Designing a minibinder against ribosomal protein bS6

A tyrosine stands out from the β-sheet of this site, with aliphatic side chains nearby and a long helix off to one side. It belongs to the target, small ribosomal subunit protein bS6 from the Bacteroidota/Chlorobiota group. All structures and binding effects here were computed, and would need confirming by experiment.

Target sequence, possibly a single domain: MLSKKFYESYVIFDGNLDDSAIEDLIKKYESLFSKNEIDVVNIVRIGRKRLAYEIKRKVNGFYVCFEINSPPGLITKLERAYILDENILRYLTIFVSAKTLAEKDEHFKHKAIMQAKFEDTKAKELKEELEKSAELEKTADNENNESESSKEKAL

Starting binder, 69 residues: GKIFKVKIPDPEAPFTEETYHEKIIELMEKPEPENHPEQGKRYELRIRLVEEDGELYIQIELKEIEDEQ

Backbone model:
């Protein structure tokens, strides 16, 4: 029994296909994974983007990441299926070791906490600046009244 | 390999899994050969925390690997 490794398998589908055709393609590959004992951990539908340059005479792509557990030897077979598929413009296969996957999850968790703290601090600072501006407007009105009073006395 | 860094916190945008995927797909789209992962090659993900000038970053690298079969 071959050990399985974790991969992020990125695919650019032809972006001119409608949503139904894209979903049919995703289901096709889910079936391919199941038939070959490739475990699907997650499917990330990144979405449609205009391509930076024309690929296979197409200017739009639909990006998907298949997060899979697969024996390494089957990745070559999977990539051949991608090459033969007219609806796939490009692919990129990334191996993620168990250690790196754990580090990625830990860093994302800590980053999300720190980012939320940063945004909360910015929101508090903005609220305080708005309160300062309201007080300055009241102070400016009082100074105008005092200035007018001073002019009357001087005259 | 190809390397990019994400500042913590990121004043322009929060860093999330979507941001990670967006950075990876930017490497797929780049037209210039020196900045584009080659089709048919495989990569290993490397992630490190780095500090530069008092700022903290997540450094993400795609390191080209030999075919593991």
């Amino acid at each position: 029994m071959l050990s399985k490794k974790f991969y992020e398998s990125y695919v650019i589908f032809d972006g001119n296909l409608d949503d139904s055709a894209i979903e049919d393609l995703i289901k096709k590959y889910e079936s391919l994974f199941s038939k070959n004992e490739i475990d699907v951990v997650n499917i990330v539908r990144i979405g449609r983007k205009r391509l930076a340059y024309e690929i296979k005479r197409k200017v739009n792509g639909f990006y998907v990441c298949f997060e899979i557990n697969s024996p390494p030897g089957l990745i070559t077979k999977l990539e051949r299926a991608y090459i033969l598929d007219e609806n796939i413009l490009r692919y990129l296969t990334i191996f993620v070791s168990a250690k790196t996957l754990a580090e990625k999850d830990e860093h994302f968790k800590h980053k999300a906490i720190m980012q939320a703290k940063f945004e909360d601090t910015k929101a508090k600072e903005l609220k305080e600046e708005l309160e300062k501006s309201a007080e300055l407007e009241k102070t400016a009105d009082n100074e105008n009244n005092e200035s007018e009073s001073s002019k009357e006395k001087a005259l | 390999g190809k390397i990019f860094k994400v500042k913590i916190p990121d004043p322009e945008a929060p860093f999330t899994e979507e941001t990670y995927h967006e950075k990876i797909i930017e490497l797929m789209e780049k037209p210039e050969p020196e900045n584009h992962p080659e089709q048919g090659k495989r990569y290993e993900l490397r992630i490190r925390l780095v500090e530069e000038d008092g700022e903290l970053y997540i450094q993400i690298e795609l390191k080209e690997i030999e075919d593991e079969q």

The starting design, which served as the first lead, laid its helix across target Y10 and paired its second strand with the target's sheet at T93 and F95. Mutations always refer to the binder.

Trial 1. With I8→M and Y43→F, predicted binding came out about equal to the current lead. Loop residue 8 gave up only a glancing contact with target K111. On the second strand, F43 still rested against target L92 and kept the backbone pairing, suggesting that the hydroxyl was dispensable. Neither mutation was kept.

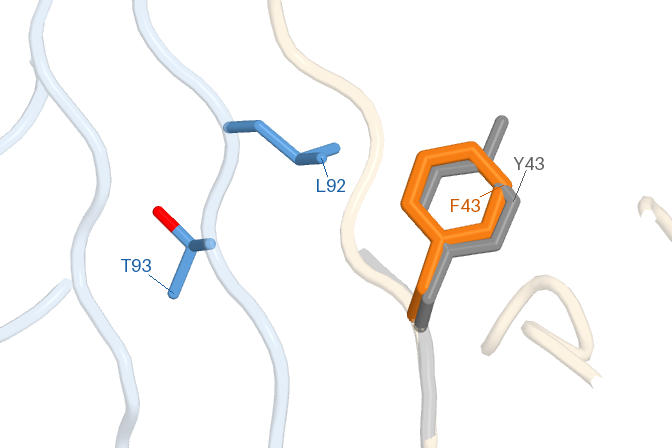
Y43→F beside target L92 and T93, with the old side chain gray, the new one orange and target residues blue. Each close-up shows one of several predicted models, with close polar atoms joined by dashes; the text follows the consensus of the predictions, so the two can differ.

Trial 2. The I47→M, L49→I variant showed unchanged binding in the model. Further along that strand, M47 held on to target K104 but left T100, and I49 lost target H107. These contacts with the target's helix seemed to have some slack, and the lead stayed.

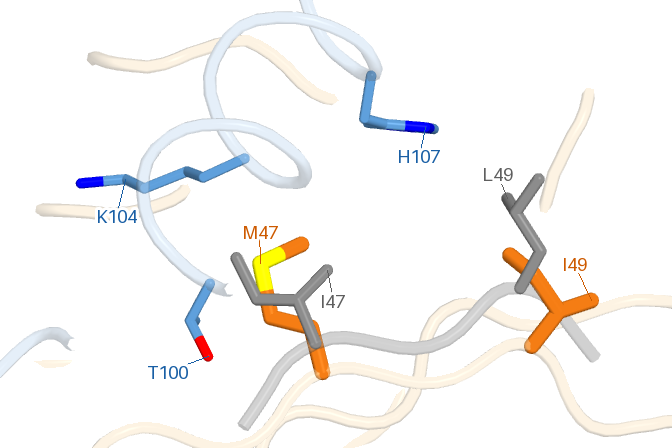
I47→M and L49→I with target T100, K104 and H107.

Trial 3. Here's my read on the prediction for E17→R, E29→L and L62→Y: probably a loss in affinity. In the binder's helix, R17 gained a salt bridge to target D105, while L29 traded polar bonds with target K49 and Y63 for contact with Y10 and L92. On the third strand, Y62 lost target I94. Binder H21 and M28 also lost their hold on target Y10, so disturbed central packing may have outweighed the gains. The set was dropped.

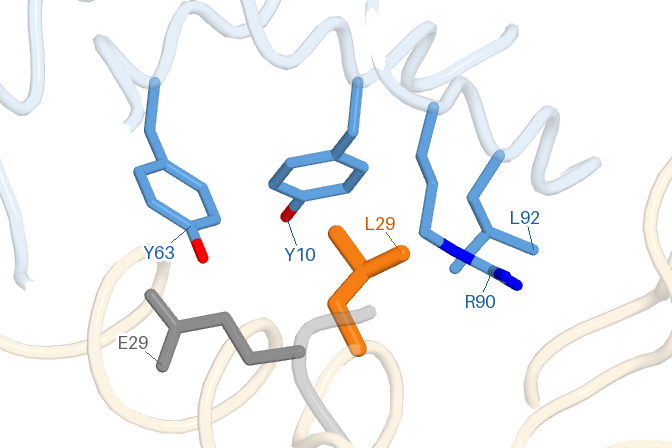
E29→L with target Y10, Y63, R90 and L92, the old binder overlaid on the new pose.

Trial 4. P37→E and L45→F, applied to the lead, yielded a looser predicted binder and were discarded. Strand residue F45 kept its contacts and added target I94 and K104, but loop residue E37 lost the proline's contact with target L92. Either a crowded ring or a charge near that leucine could have been responsible.

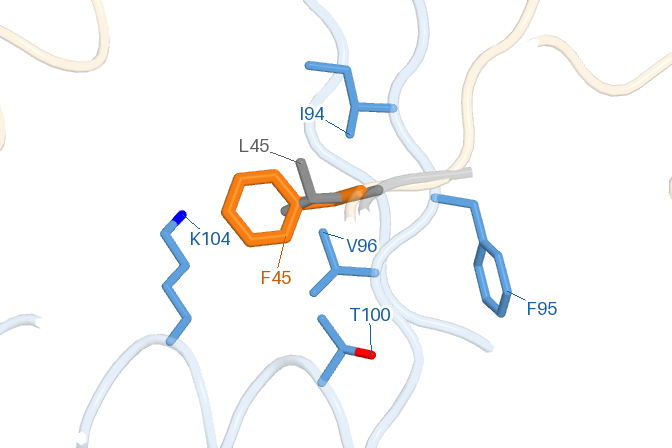
L45→F among target I94, F95, V96, T100 and K104.

Trial 5. P37→A with Y43→F appeared to have no effect on computed binding, so the lead stood. F43 behaved as before, and A37 also let go of target L92. Losing that contact was therefore unlikely to be the whole explanation for trial 4.

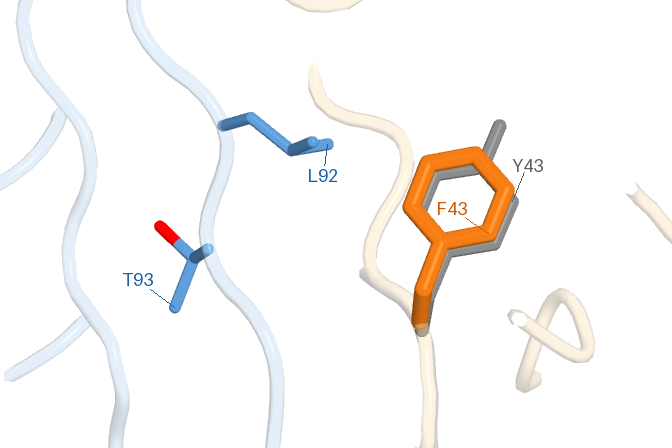
Y43→F next to target L92 and T93.

Trial 6. With A13→Q and E17→D, modelled binding was level with the current lead. Loop residue Q13 merely brushed target K111, and the shorter D17 drew back from target F108. Both changes looked peripheral, and neither was retained.

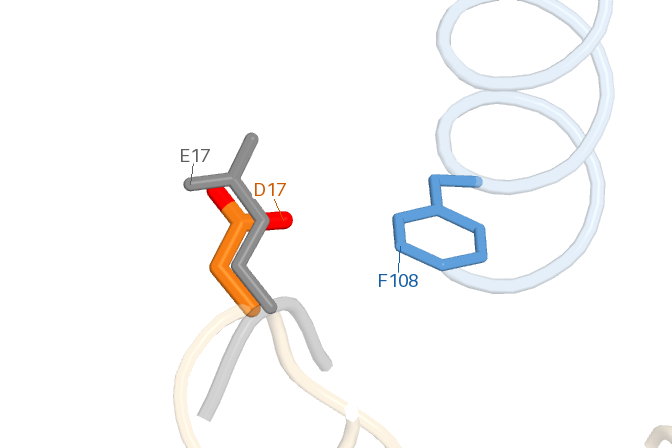
E17→D near target F108.

Trial 7. The F15→Y, I24→M variant showed no real change in predicted binding and was set aside. Loop residue 15 left target F108 and K111 and only grazed Q115, while helix residue M24 kept target Y10 but lost I94. Binder V6 and I58 picked up K111 and F108 respectively, which may have compensated.

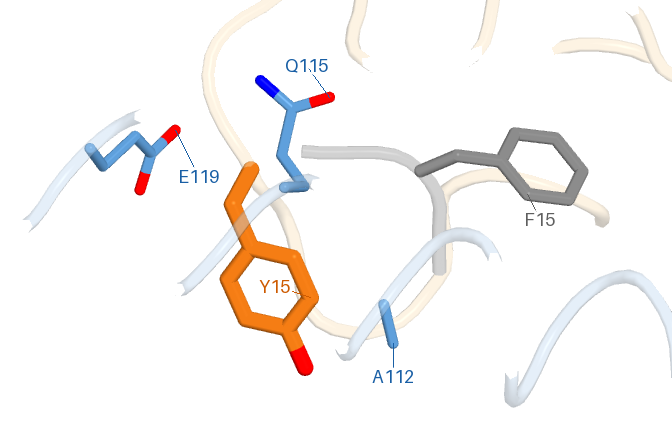
F15→Y with target A112, Q115 and E119, the old binder overlaid on the new pose.

Trial 8. My read on the model of E17→D with R42→Y: probably no real difference. D17 again left target F108. Loop residue Y42 gave up the salt bridge to target E79 but still lay against I75 and hydrogen-bonded to T76, so a positive charge seemed optional there. The lead was unchanged.

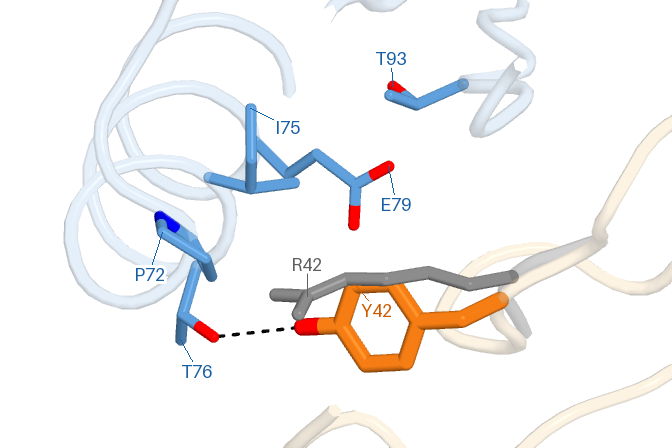
R42→Y with target P72, I75, T76, E79 and T93.

Trial 9. E29→Q, Q39→R and E44→D together yielded a looser binder in the prediction and were rejected. Q29 kept its hydrogen bond to target Y63 but lost the K49 salt bridge. Loop residue R39 abandoned target R90 and Y91 for I83, perhaps repelled by R90, and the shorter D44 on the strand hardly reached target F95. The blame could not be assigned to any one mutation.

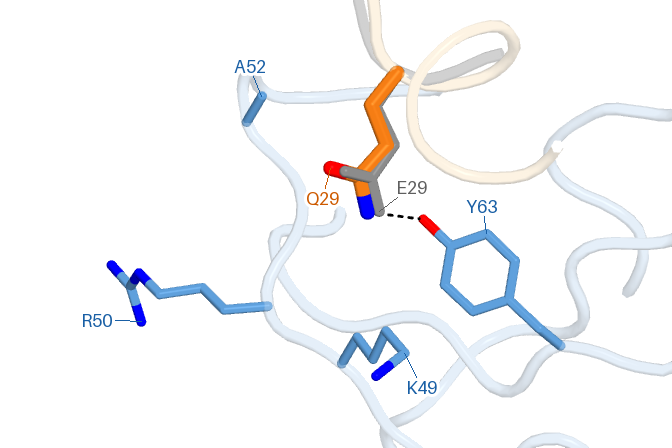
E29→Q with target K49, R50, A52 and Y63.

Trial 10. E29→V with E68→R appeared to improve predicted binding. V29 exchanged the glutamate's polar bonds for light contacts with target I12, A52, Y53, I55, Y63 and R90, while binder E22 took over the K49 salt bridge. Near the C-terminus, R68 lost the glutamate's faint contacts. A compact nonpolar side chain plausibly suited the largely hydrophobic surroundings of position 29, although valine was not tested alone. This became the current lead.

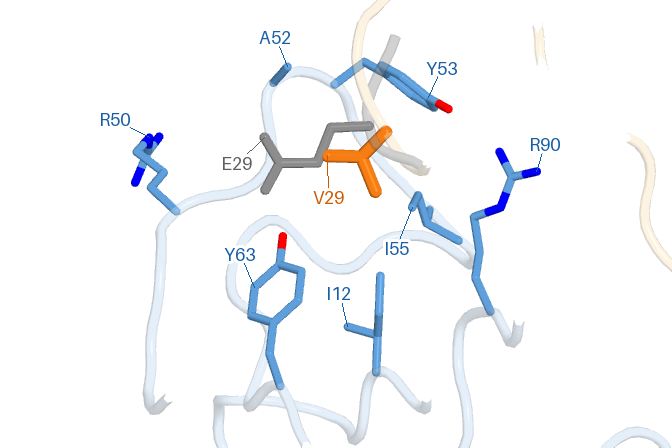
E29→V among target I12, R50, A52, Y53, I55, Y63 and R90.

Trial 11. With D10→S, K30→G and the reversion R68→E, predicted binding came out stronger than for the current lead. These loop residues only skimmed the target: S10 at K111, G30 at A52 and Y53, and E68 at K5. Binder V29, however, now sat firmly against target I12, I55 and Y63, possibly because the neighbouring glycine let the helix end settle. All three were carried forward.

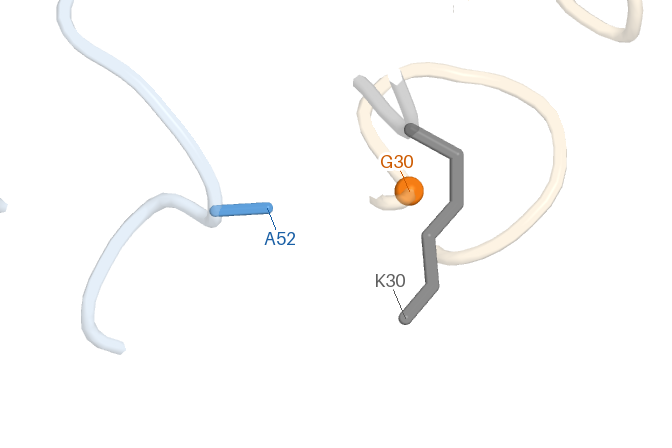
K30→G beside target A52.

Trial 12. The I25→N, K41→Y, L62→A variant showed far poorer computed binding and was dropped. Helix residue N25 hydrogen-bonded to target Y63 but lost I46 and K49, and A62 no longer reached target I94. Loop residue Y41 added backbone pairing with target T93, yet the pose shifted and binder H21 lost its bond to target Y10. Removing two hydrophobic supports at once was a likely cause.

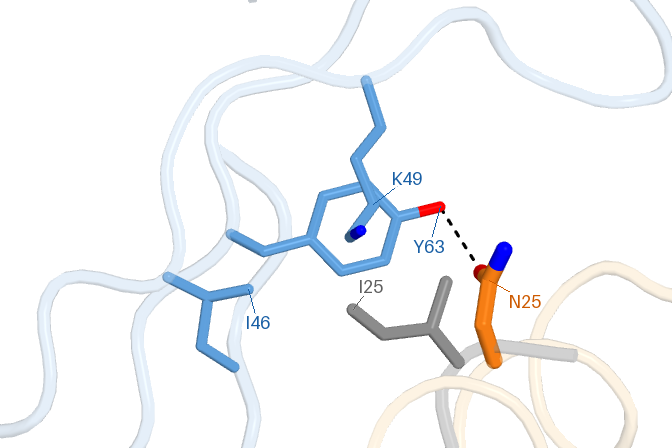
I25→N with target I46, K49 and Y63.

Trial 13. Here's my read on T16→N with H36→P: probably a gain in predicted affinity. In the loops, N16 grazed target F108 as threonine had, and P36 gave up the histidine's hydrogen bond and close contact with target Y53. Binder V29 moved from target I12 onto Y53, and binder M28 gained a backbone hydrogen bond to target R90. Proline may have stiffened the loop, but the contacts alone did not explain the gain. The pair joined the lead.

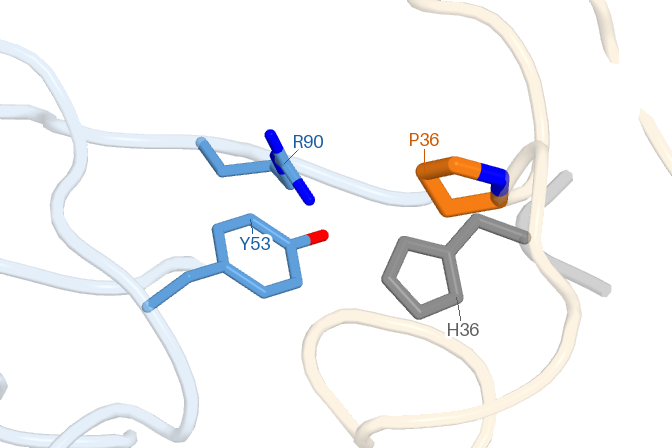
H36→P near target Y53 and R90.

Trial 14. L45→S and I65→L, applied to this lead, yielded a looser modelled binder and were not kept. S45 preserved the strand pairing and hydrogen-bonded to target T100, but lost the leucine's packing against V96 and T100. Loop residue L65 loosened its contact with target F95. Backbone bonds apparently could not make up for the lost nonpolar surface.

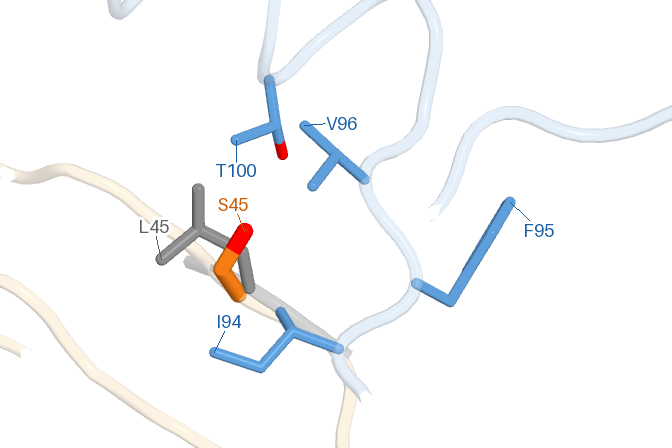
L45→S with target I94, F95, V96 and T100.

Trial 15. P11→Q with M28→Q appeared to impair predicted binding severely. Methionine had reached from the binder's helix across target Y10, I12, R90, Y91 and L92, whereas Q28 kept only L92 and made a backbone hydrogen bond with target Y53. Loop residue 11 lost its backbone bond to target K111, as did binder A13. I suspected the polar amide in a hydrophobic hollow most, though the loop change could have contributed. Both were discarded.

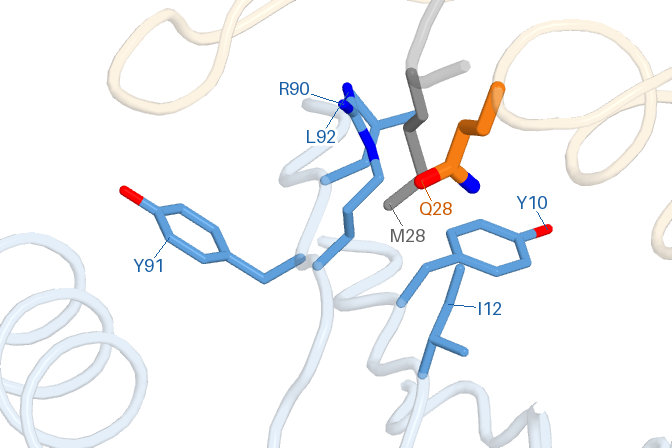
M28→Q among target Y10, I12, R90, Y91 and L92.

Trial 16. With I25→S, Y43→F and E44→N, predicted binding came out about equal to the current lead, which stayed. S25 lost target I46 but kept K49 and Y63, F43 again preserved its contacts, and N44 eased off target F95. Position 25 could thus accept a small polar residue, which pointed suspicion in trial 12 toward asparagine specifically or its companion mutations.

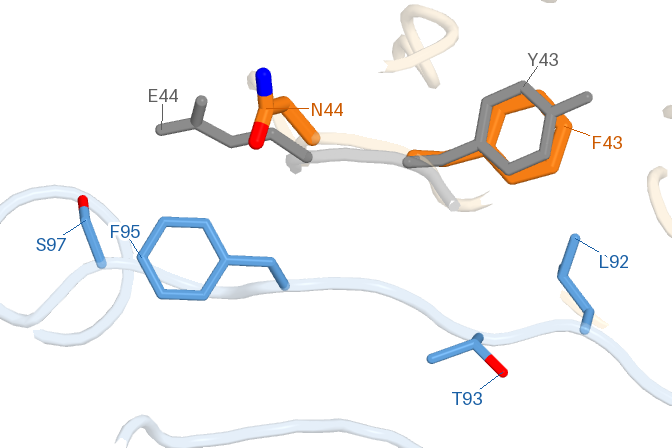
Y43→F and E44→N with target L92, T93, F95 and S97.

The best design overall came from trial 13. It carried D10→S, T16→N, E29→V, K30→G and H36→P, and was predicted to bind far better than the start, with a confidently modelled interface.

Final binder: GKIFKVKIPSPEAPFNEETYHEKIIELMVGPEPENPPEQGKRYELRIRLVEEDGELYIQIELKEIEDEQ

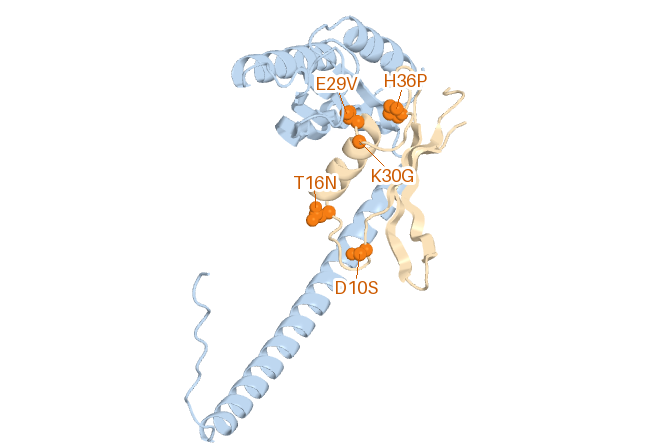
The final complex, with the target pale blue, the binder pale orange and side chains that differ from the start as orange spheres.

So what did this target want? The predictions favored a binder helix covering the sheet around target Y10, with a hydrogen-bonding histidine at 21, a nonpolar residue at 24 and methionine at 28. At 29 they favored compact valine against target L51, Y53 and I55, accompanied by glycine at 30 and proline at 36. They also favored backbone pairing from binder 43 and 45 to target T93 and F95, with either tyrosine or phenylalanine at 43, leucine at 45, and leucine at 62 against target I94. Binder Y20, never varied, linked target E8 on the sheet to K104 and F108 on the helix.

Contacts with that helix from binder 15, 17, 47 and 49 tolerated conservative changes. The predictions disfavored sets that put a polar residue at 28, a much larger or smaller one at 45 or 62, or arginine at 39 near target R90. Because mutations always came in groups, each of these single-position preferences remained an inference.